Designing a small helical binder for ribosomal protein bS6

The face of a beta sheet poses a mixed chemical problem. Hydrophobic side chains lie among charged ones, and the edges and neighboring loops expose backbone groups. A binder has to cover the greasy parts while making up for the water it strips from the polar ones. The target here, the small ribosomal subunit protein bS6 from Endomicrobium trichonymphae, offers such a site, built from several strands and an adjoining loop. All structures and outcomes below are computed predictions, and none has been measured experimentally.

The target sequence is: MNYESTFIISPEAPIEKVEELTAKAVKIIEDLKGTFKTAQQLGKKRFAYPINKLREGSYVYIEFSGNGETVNALENFFKFNDLIVRFLTVKVEKKRVVAKMVAKAEPQAAMPQAANTAVTEVR

The starting binder, with 67 residues and three helices, is: GFEEFEKLVKEIIKEAKKEVEGPGSLQVFLVFDLAIEVVKKYISDEELDEYIDKIFDLVVKMVLEDN

Co-folded model of the target and the binder:
């Protein structure tokens, strides 16, 4: 199964910490018999709706393959990490490769607190 | 209620999707953000707080199921 995940890191985290968290995510994927494919640091983006009083966050995108154990472990890492503000993991069924990011509006907002683990598994 | 408002929100999300390209996991967040900037113009802050989760669920559905 191919997956992609976007996670948002607190703007207070320095770039070295962003890199560390990304490397930890990759290690979790590989430890759970997944295969890391690529990662992109997309930089800081503003939220249109504040999350925990934060008005922005650092976005990271990863592509990987694996199974339900891989995804569960990765999402537990995100969920219990104080620096991870929001995340979303999606199963890739249309063979999407690295897509170019074209953002037209400045504010980028993650989900409010009640939906910070929304996962869509398309069957 | 939200049901009547939902029709407007779906149109807003459709328009926001045209402005954003990218992988679904990122596109959801970007479309949500664009949609909220528009939705703010039609409802109070209290209504926005009440509906925010439902709006996000619609964004997830429309971005990931329509592609």
């Amino acid at each position: 199964m191919n997956y992609e995940s976007t996670f948002i890191i607190s703007p207070e985290a320095p770039i070295e910490k962003v890199e560390e968290l990304t490397a930890k995510a990759v290690k979790i994927i590989e430890d759970l018999k997944g295969t890391f494919k690529t990662a992109q640091q997309l930089g800081k983006k503003r939220f249109a709706y504040p999350i925990n009083k934060l008005r922005e966050g650092s976005y990271v995108y990863i592509e990987f393959s694996g199974n339900g154990e891989t995804v569960n472990a990765l999402e537990n890492f995100f969920k219990f990490n104080d620096l991870i503000v929001r995340f979303l993991t999606v199963k890739v069924e249309k063979k999407r490769v690295v897509a170019k990011m074209v953002a037209k509006a400045e504010p980028q907002a993650a989900m409010p607190q009640a939906a910070n683990t929304a996962v869509t598994e398309v069957r | 209620g939200f049901e009547e408002f939902e029709k407007l929100v779906k149109e807003i999300i459709k328009e926001a999707k045209k402005e954003v390209e990218g992988p679904g996991s990122l596109q959801v967040f970007l479309v949500f953000d664009l949609a909220i900037e528009v939705v703010k113009k039609y409802i109070s802050d209290e209504e926005l707080d009440e509906y925010i989760d439902k709006i996000f669920d619609l964004v997830v559905k429309m971005v990931l199921e329509d592609n």

The binder's second helix does most of the touching. Its Ser25 hydrogen bonds to target Glu4 and Thr6, its Phe29 lies across the sheet, and its later turns meet the target loop containing Phe47, Ala48 and Tyr49. Each mutant carries swaps chosen by a script and is compared with the baseline, the best design up to that point.

The first mutant changes glycine 24 to proline at the start of the binder's second helix, where the glycine backbone hydrogen bonds to target Glu4. Predicted affinity increases, and this becomes the baseline. Pro24 rests against Glu4 without that bond, and the binder resettles so that its Phe29 reaches target Tyr59 and its Leu30 reaches target Lys45, while some contacts with the target's tail disappear. Proline restricts the backbone and suits the first turn of a helix, so it may lower the cost of ordering this segment.

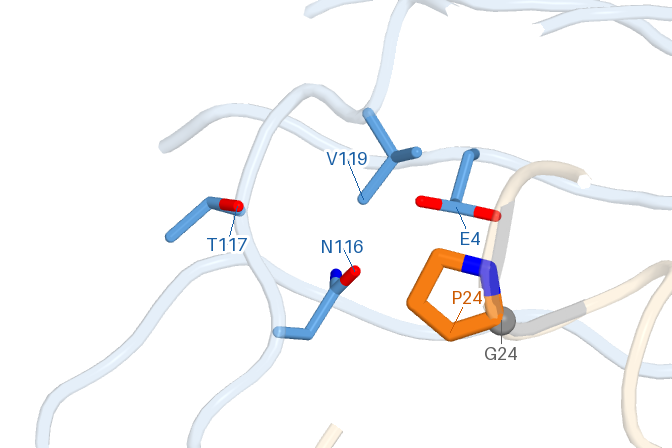
Glycine 24 to proline near target Glu4, with the old residue in gray, the new one in orange and target residues in blue. Only one of the repeated predictions is pictured each time, with dashes for its possible hydrogen bonds; the text counts only contacts that most of the models share.

Next, proline 23 to valine is paired with aspartate 53 to glutamate. Binder Pro23 sits in a loop against target Tyr61, and Asp53, in the third helix, has no lasting contact. The mutant is expected to be a weaker binder. Val23 touches target Glu4 and Tyr61, and Glu53 gains a salt bridge to target Arg86, but binder Pro24 and Ser25 lose their packing against Glu4, and Leu30 leaves target Lys45. A looser loop may cost more than the salt bridge returns.

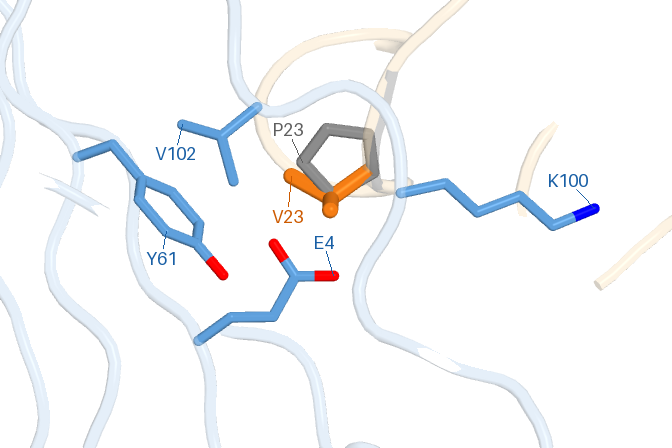
Proline 23 to valine, with target Glu4 and Tyr61.

Two neighbors in the second helix then change together, phenylalanine 32 to glutamate and aspartate 33 to asparagine. In the baseline, Phe32 only grazes target Arg86, while Asp33 lies against target Phe47 and Ala48 and hydrogen bonds to the Ala48 backbone. Predicted affinity increases greatly, and both swaps are carried forward. Glu32 forms a salt bridge with Arg86 and both packs against and hydrogen bonds to target Tyr49. Asn33 keeps the aspartate's contacts and adds a hydrogen bond to the backbone of target Arg46. Tyr49 also gains binder Ile36 as a partner while losing Leu48 and Asp49.

Both swaps make chemical sense. A carboxylate complements an arginine and a tyrosine hydroxyl, and an amide can donate a hydrogen bond to a backbone carbonyl, which a charged aspartate cannot. Because they arrive together, neither can be given the credit alone.

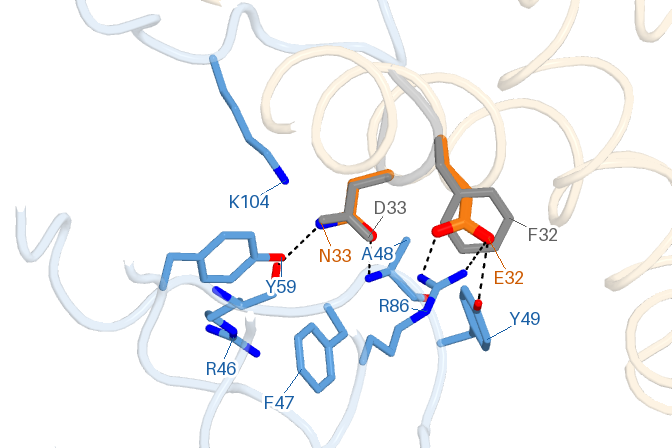
Phenylalanine 32 to glutamate and aspartate 33 to asparagine, with target Arg46, Phe47, Ala48, Tyr49 and Arg86.

The following mutant combines lysine 40 to glutamine with glutamate 50 to arginine. Binder Lys40, late in the second helix, hydrogen bonds to the backbone of target Ala48, and Glu50, in the third, has no regular target partner. Predicted affinity decreases. Gln40 keeps the bond and Arg50 finds no partner, so the contacts do not explain the loss.

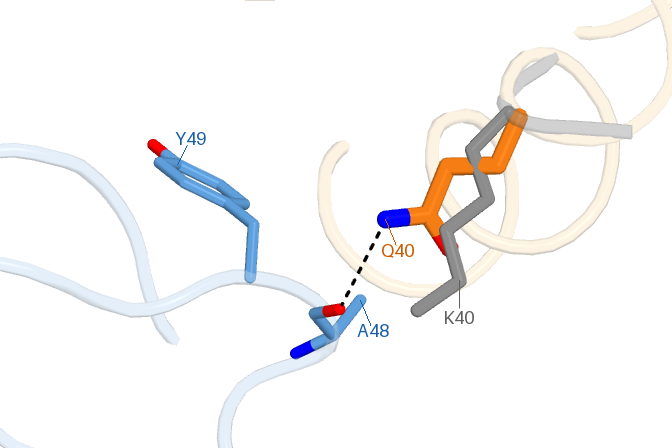
Lysine 40 to glutamine, with target Ala48 and Tyr49.

Leucine 26 to tyrosine comes with glutamate 32 to tyrosine. Binder Leu26 lies against target Leu42 and Tyr59, with a backbone hydrogen bond to target Thr6, while Glu32 engages target Tyr49 and Arg86. A weaker binder is expected. Tyr26 preserves the leucine's contacts and adds packing and a hydrogen bond with target Lys45, but Tyr32 merely brushes Tyr49 and Arg86. Losing the glutamate's salt bridge and hydrogen bond is the likeliest cause, since phenylalanine also made little contact here, though Tyr26 may contribute.

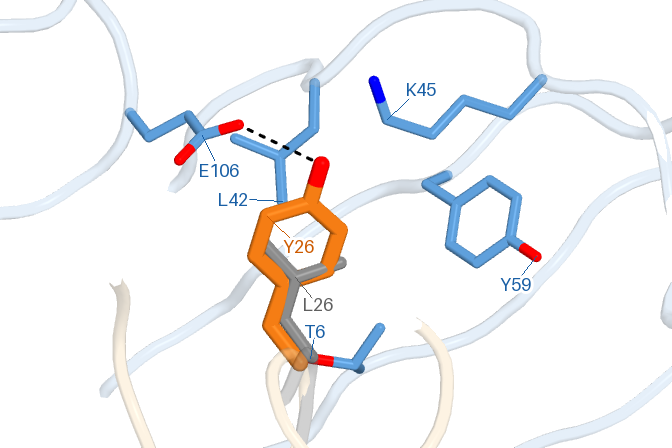
Leucine 26 to tyrosine, with target Thr6, Leu42, Lys45 and Tyr59.

Alanine 16 to leucine, in the binder's first helix, is tried with glutamate 21 to tyrosine, in the loop after it. Neither original residue touches the target consistently. Predicted affinity goes down. The new side chains make no lasting contact either, but binder Glu32 stops packing against target Tyr49. The extra bulk may act indirectly, by altering how the binder sits.

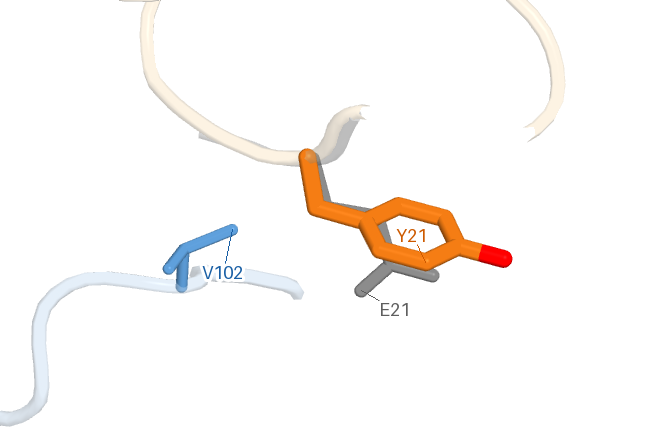
Glutamate 21 to tyrosine, with target Val102.

A single swap, leucine 48 to isoleucine, alters a third-helix residue at the fringe of target Tyr49. This mutant is expected to bind more weakly. Ile48 has the same marginal contact, so the interface offers no clear reason. Isoleucine branches close to the backbone and generally suits helices less well than leucine, which may matter here.

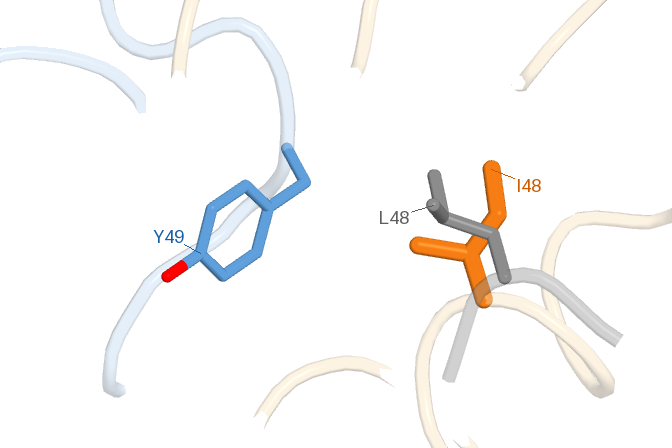
Leucine 48 to isoleucine, with target Tyr49.

Further along that helix, lysine 54 to asparagine replaces a residue with no stable target contact. Predicted affinity is about the same, so the baseline stays. Asn54 is also uninvolved, and a new contact between binder Leu26 and target Met101 brings no evident benefit.

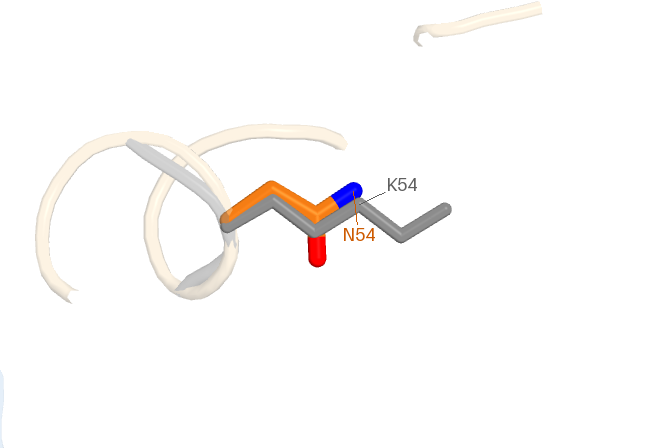
Lysine 54 to asparagine, with no target residue near enough to draw.

Glutamate 4 to glycine changes the binder's own Glu4, which lies in the first helix outside the interface. Predicted affinity is essentially unchanged. Gly4 makes no contact, although binder Phe29 now reaches target Tyr59. Glycine usually destabilizes a helix, but perhaps costs little this close to the chain's end.

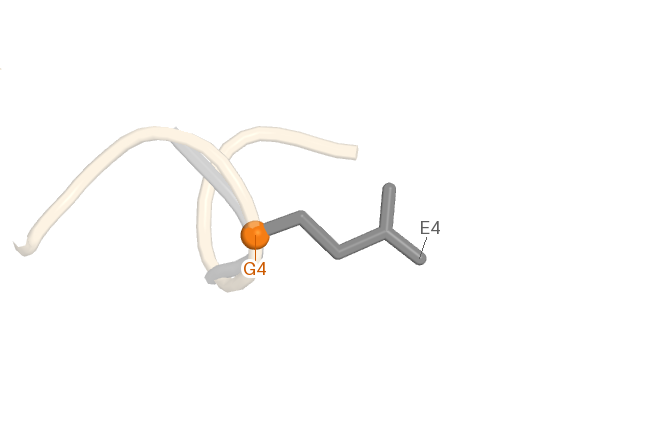
Binder glutamate 4 to glycine, with no target residue within drawing range.

Also in the first helix, leucine 8 to phenylalanine enlarges a side chain that has no persistent target partner. The mutant is expected to bind about as well as the baseline. Phe8 gains no lasting contact, and the binder appears to accommodate the ring.

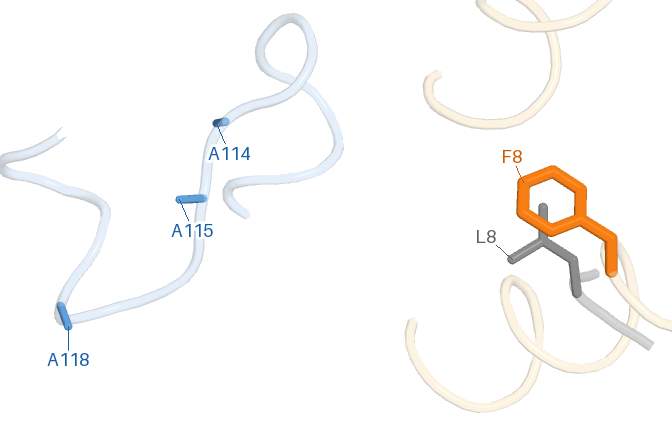
Leucine 8 to phenylalanine, with target Ala114, Ala115 and Ala118.

Two swaps fall in the binder's loop, valine 20 to isoleucine and proline 23 to glutamate. Val20 is off the interface, and Pro23 leans on target Tyr61. Predicted affinity decreases. Ile20 stays uninvolved, while Glu23 still touches Tyr61 but puts its negative charge near target Glu4 and Glu63. Repulsion is a plausible cause. The mutant with neutral valine here also lost ground, so giving up proline's rigidity may matter too, although neither mutant isolates position 23.

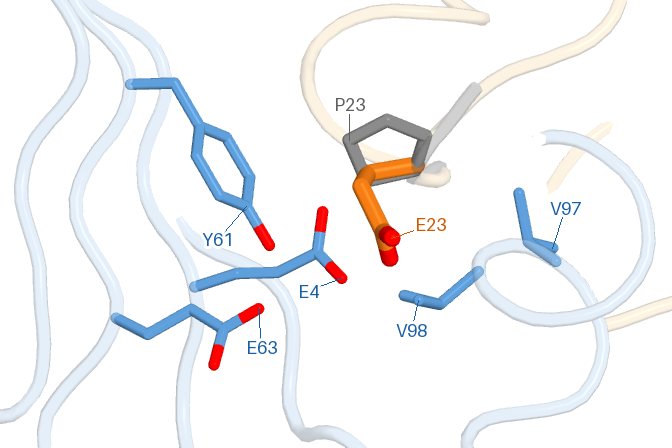
Proline 23 to glutamate, with target Glu4, Tyr61 and Glu63.

Lysine 7 to serine shortens a first-helix side chain that does not engage the target. Predicted affinity holds roughly level. Ser7 does not engage it either, which suggests that this positive charge matters little to the interface.

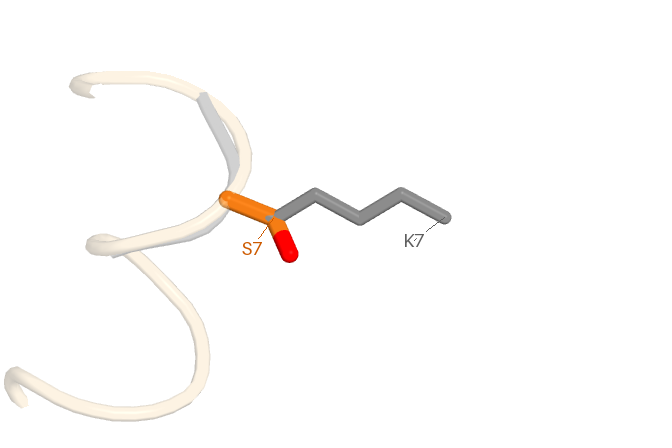
Lysine 7 to serine, with no target residue close enough to show.

Glutamate 4 to phenylalanine and tyrosine 42 to tryptophan alter the binder's first and second helices at positions without regular target contacts. The mutant is expected to be about as strong a binder as the baseline. Neither new ring finds a partner, and binder Phe29 again picks up target Tyr59 to no apparent effect. Added aromatic surface probably helps little unless it meets the target.

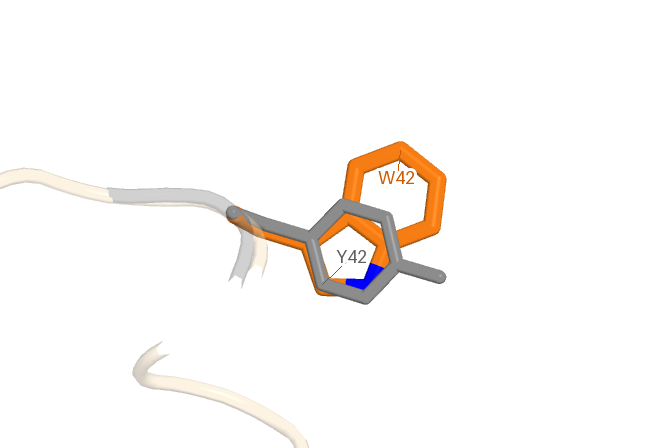
Tyrosine 42 to tryptophan, with no target residue near enough to appear.

The next pair is glutamate 21 to aspartate and asparagine 33 to aspartate. Binder Glu21 has no steady partner, whereas Asn33 hydrogen bonds to the backbones of target Arg46 and Ala48 and rests against Phe47 and Ala48. Predicted affinity falls sharply. Asp21 remains uninvolved, and Asp33 keeps only the contacts with Ala48. The likely reason is that a hydrogen bond donor has given way to a charge that is costly to hold against the target's backbone. This supports a real contribution from Asn33, though the swap at position 21 prevents a clean test.

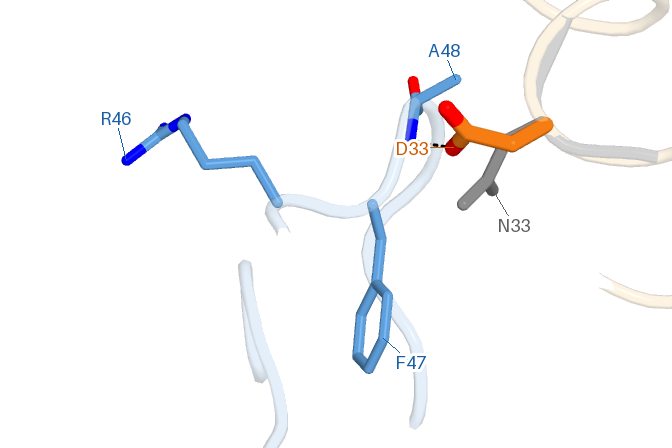
Asparagine 33 to aspartate, with target Arg46, Phe47 and Ala48.

Proline 24 to threonine is combined with asparagine 67 to tyrosine at the binder's C-terminus. In the current baseline, Pro24 only skims target Glu4 and Val90, and Asn67 scarcely reaches target Glu93. The result is expected to be a weaker binder. Yet Thr24 makes a backbone hydrogen bond to Glu4, both new residues lie against Val90, and Tyr67 also touches target Lys91 and bonds to the backbones of Lys91 and Val92. Glycine 24 also bonded to Glu4 and fared worse than proline, so a preorganized helix start may be worth more than these added contacts.

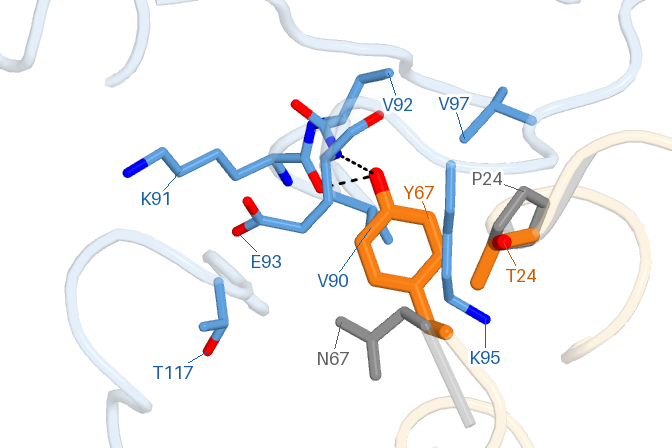
Proline 24 to threonine and asparagine 67 to tyrosine, with target Val90, Lys91, Val92 and Glu93.

Valine 38 to glutamate puts a charge at a second-helix position with no sustained target contact. Predicted affinity shows no clear change, and the swap is not kept. Glu38 stays out of the interface, while binder Phe29 gains contact with target Tyr59. Even this helix seems to tolerate a change at a position that does not meet the target.

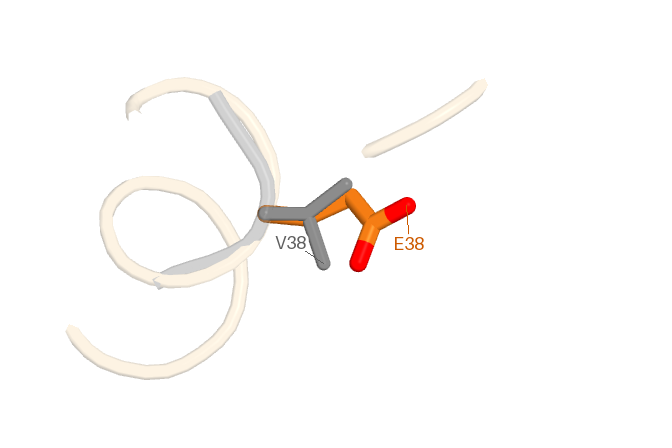
Valine 38 to glutamate, with no target residue close enough to draw.

Phenylalanine 29 to serine is tried with glutamate 32 to lysine. Binder Phe29 covers target Thr6, Ile8, Arg86, Phe87 and Leu88, and Glu32 pairs with target Arg86 and Tyr49. The mutant is expected to be a far weaker binder. It cannot be placed reliably on the target, so its contacts are unknown. Serine would presumably leave the hydrophobic patch uncovered, and lysine would face the like charge of Arg86. Either could account for the loss.

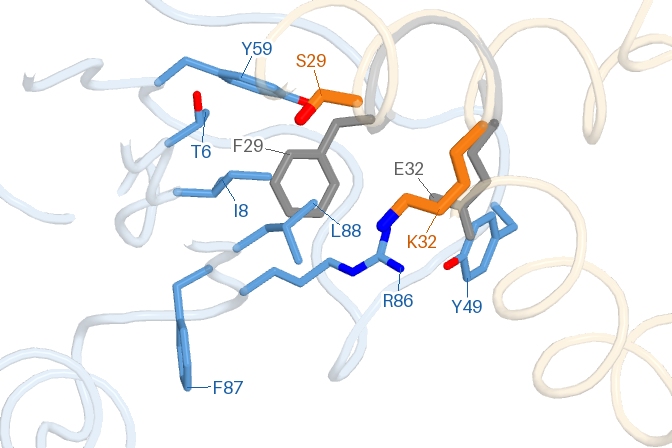
Phenylalanine 29 to serine and glutamate 32 to lysine, overlaid on the baseline's pose, with target Thr6, Ile8, Tyr49, Arg86 and Leu88.

Glutamate 21 to tryptophan accompanies serine 25 to methionine. Binder Glu21 is outside the interface, but Ser25 fits against target Glu4, Ser5 and Val90, with side-chain and backbone hydrogen bonds involving Glu4 and Thr6. Predicted affinity decreases steeply, and no trustworthy arrangement of the complex emerges. Methionine lacks the hydroxyl and is probably too long for the space, although the tryptophan may share the blame.

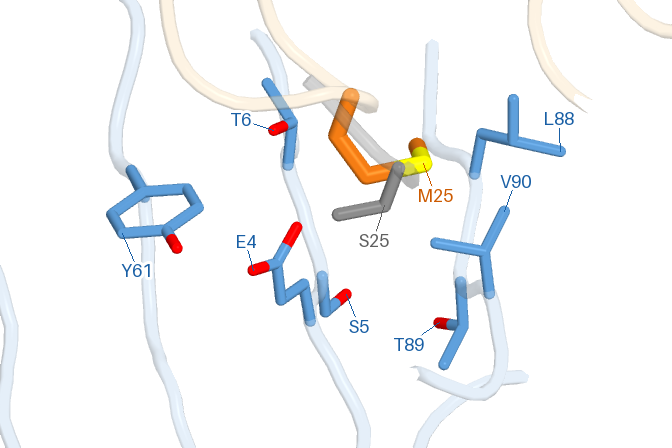
Serine 25 to methionine, with target Glu4, Ser5, Thr6 and Val90.

Another mutant joins serine 25 to lysine with leucine 34 to phenylalanine. Binder Ser25 holds those same bonds to target Glu4 and Thr6, while Leu34, in the second helix, has no lasting contact in the baseline. A much weaker binder is expected, and its position on the target is again uncertain. Lysine might seem a good partner for Glu4, but both long replacements for Ser25 accompany large losses. That points to a need for small size and close hydrogen bonding, with the caution that each came with a second swap.

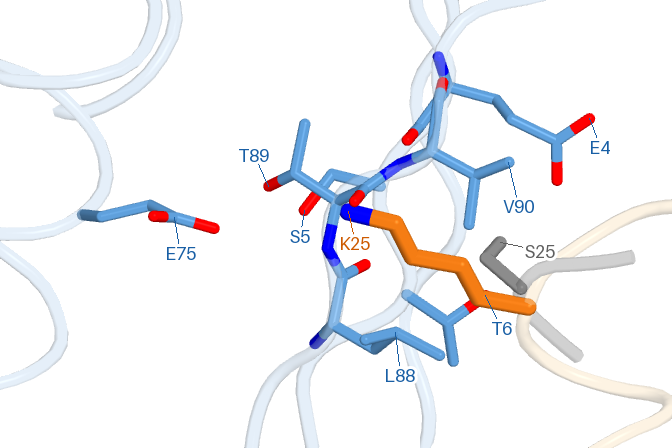
Serine 25 to lysine, overlaid on the baseline's pose, with target Glu4, Ser5, Thr6 and Val90.

The best design overall carries glycine 24 to proline, phenylalanine 32 to glutamate and aspartate 33 to asparagine. It is expected to be a far stronger binder than the starting design, and its interface is predicted with confidence.

Its sequence is: GFEEFEKLVKEIIKEAKKEVEGPPSLQVFLVENLAIEVVKKYISDEELDEYIDKIFDLVVKMVLEDN

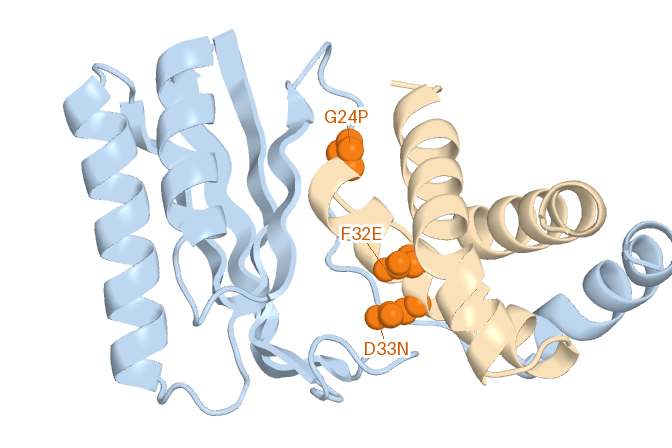
The whole final complex, with the target in pale blue, the binder in pale orange and the side chains that differ from the start as orange spheres.

For this target, the predictions favor a helix with a rigid start and side chains matched to each part of the site. On the binder, that means proline at 24, probably proline at 23, and a small hydrogen-bonding serine at 25 against target Glu4 and Thr6. Hydrophobic Leu26, Val28 and Phe29 cover the sheet. Further along, the favored pair is a carboxylate at 32 for target Arg86 and Tyr49 and a neutral amide at 33 for the backbone of target Arg46 and Ala48. Binder Ile36, Lys40 and Ile52 add contacts around the target loop, and Phe56 and Leu64 meet target Arg86 and Val90, though their individual worth is untested.

The predictions, many from paired swaps, argue against long side chains at binder position 25, a small polar residue at 29, an aromatic or positive residue at 32, negative charge at 23 or 33, and isoleucine in place of Leu48. Changes away from the interface bring no predicted gain, and extra contacts elsewhere do not appear to repay disturbing the rigid helix start or the polar pairings along the second helix.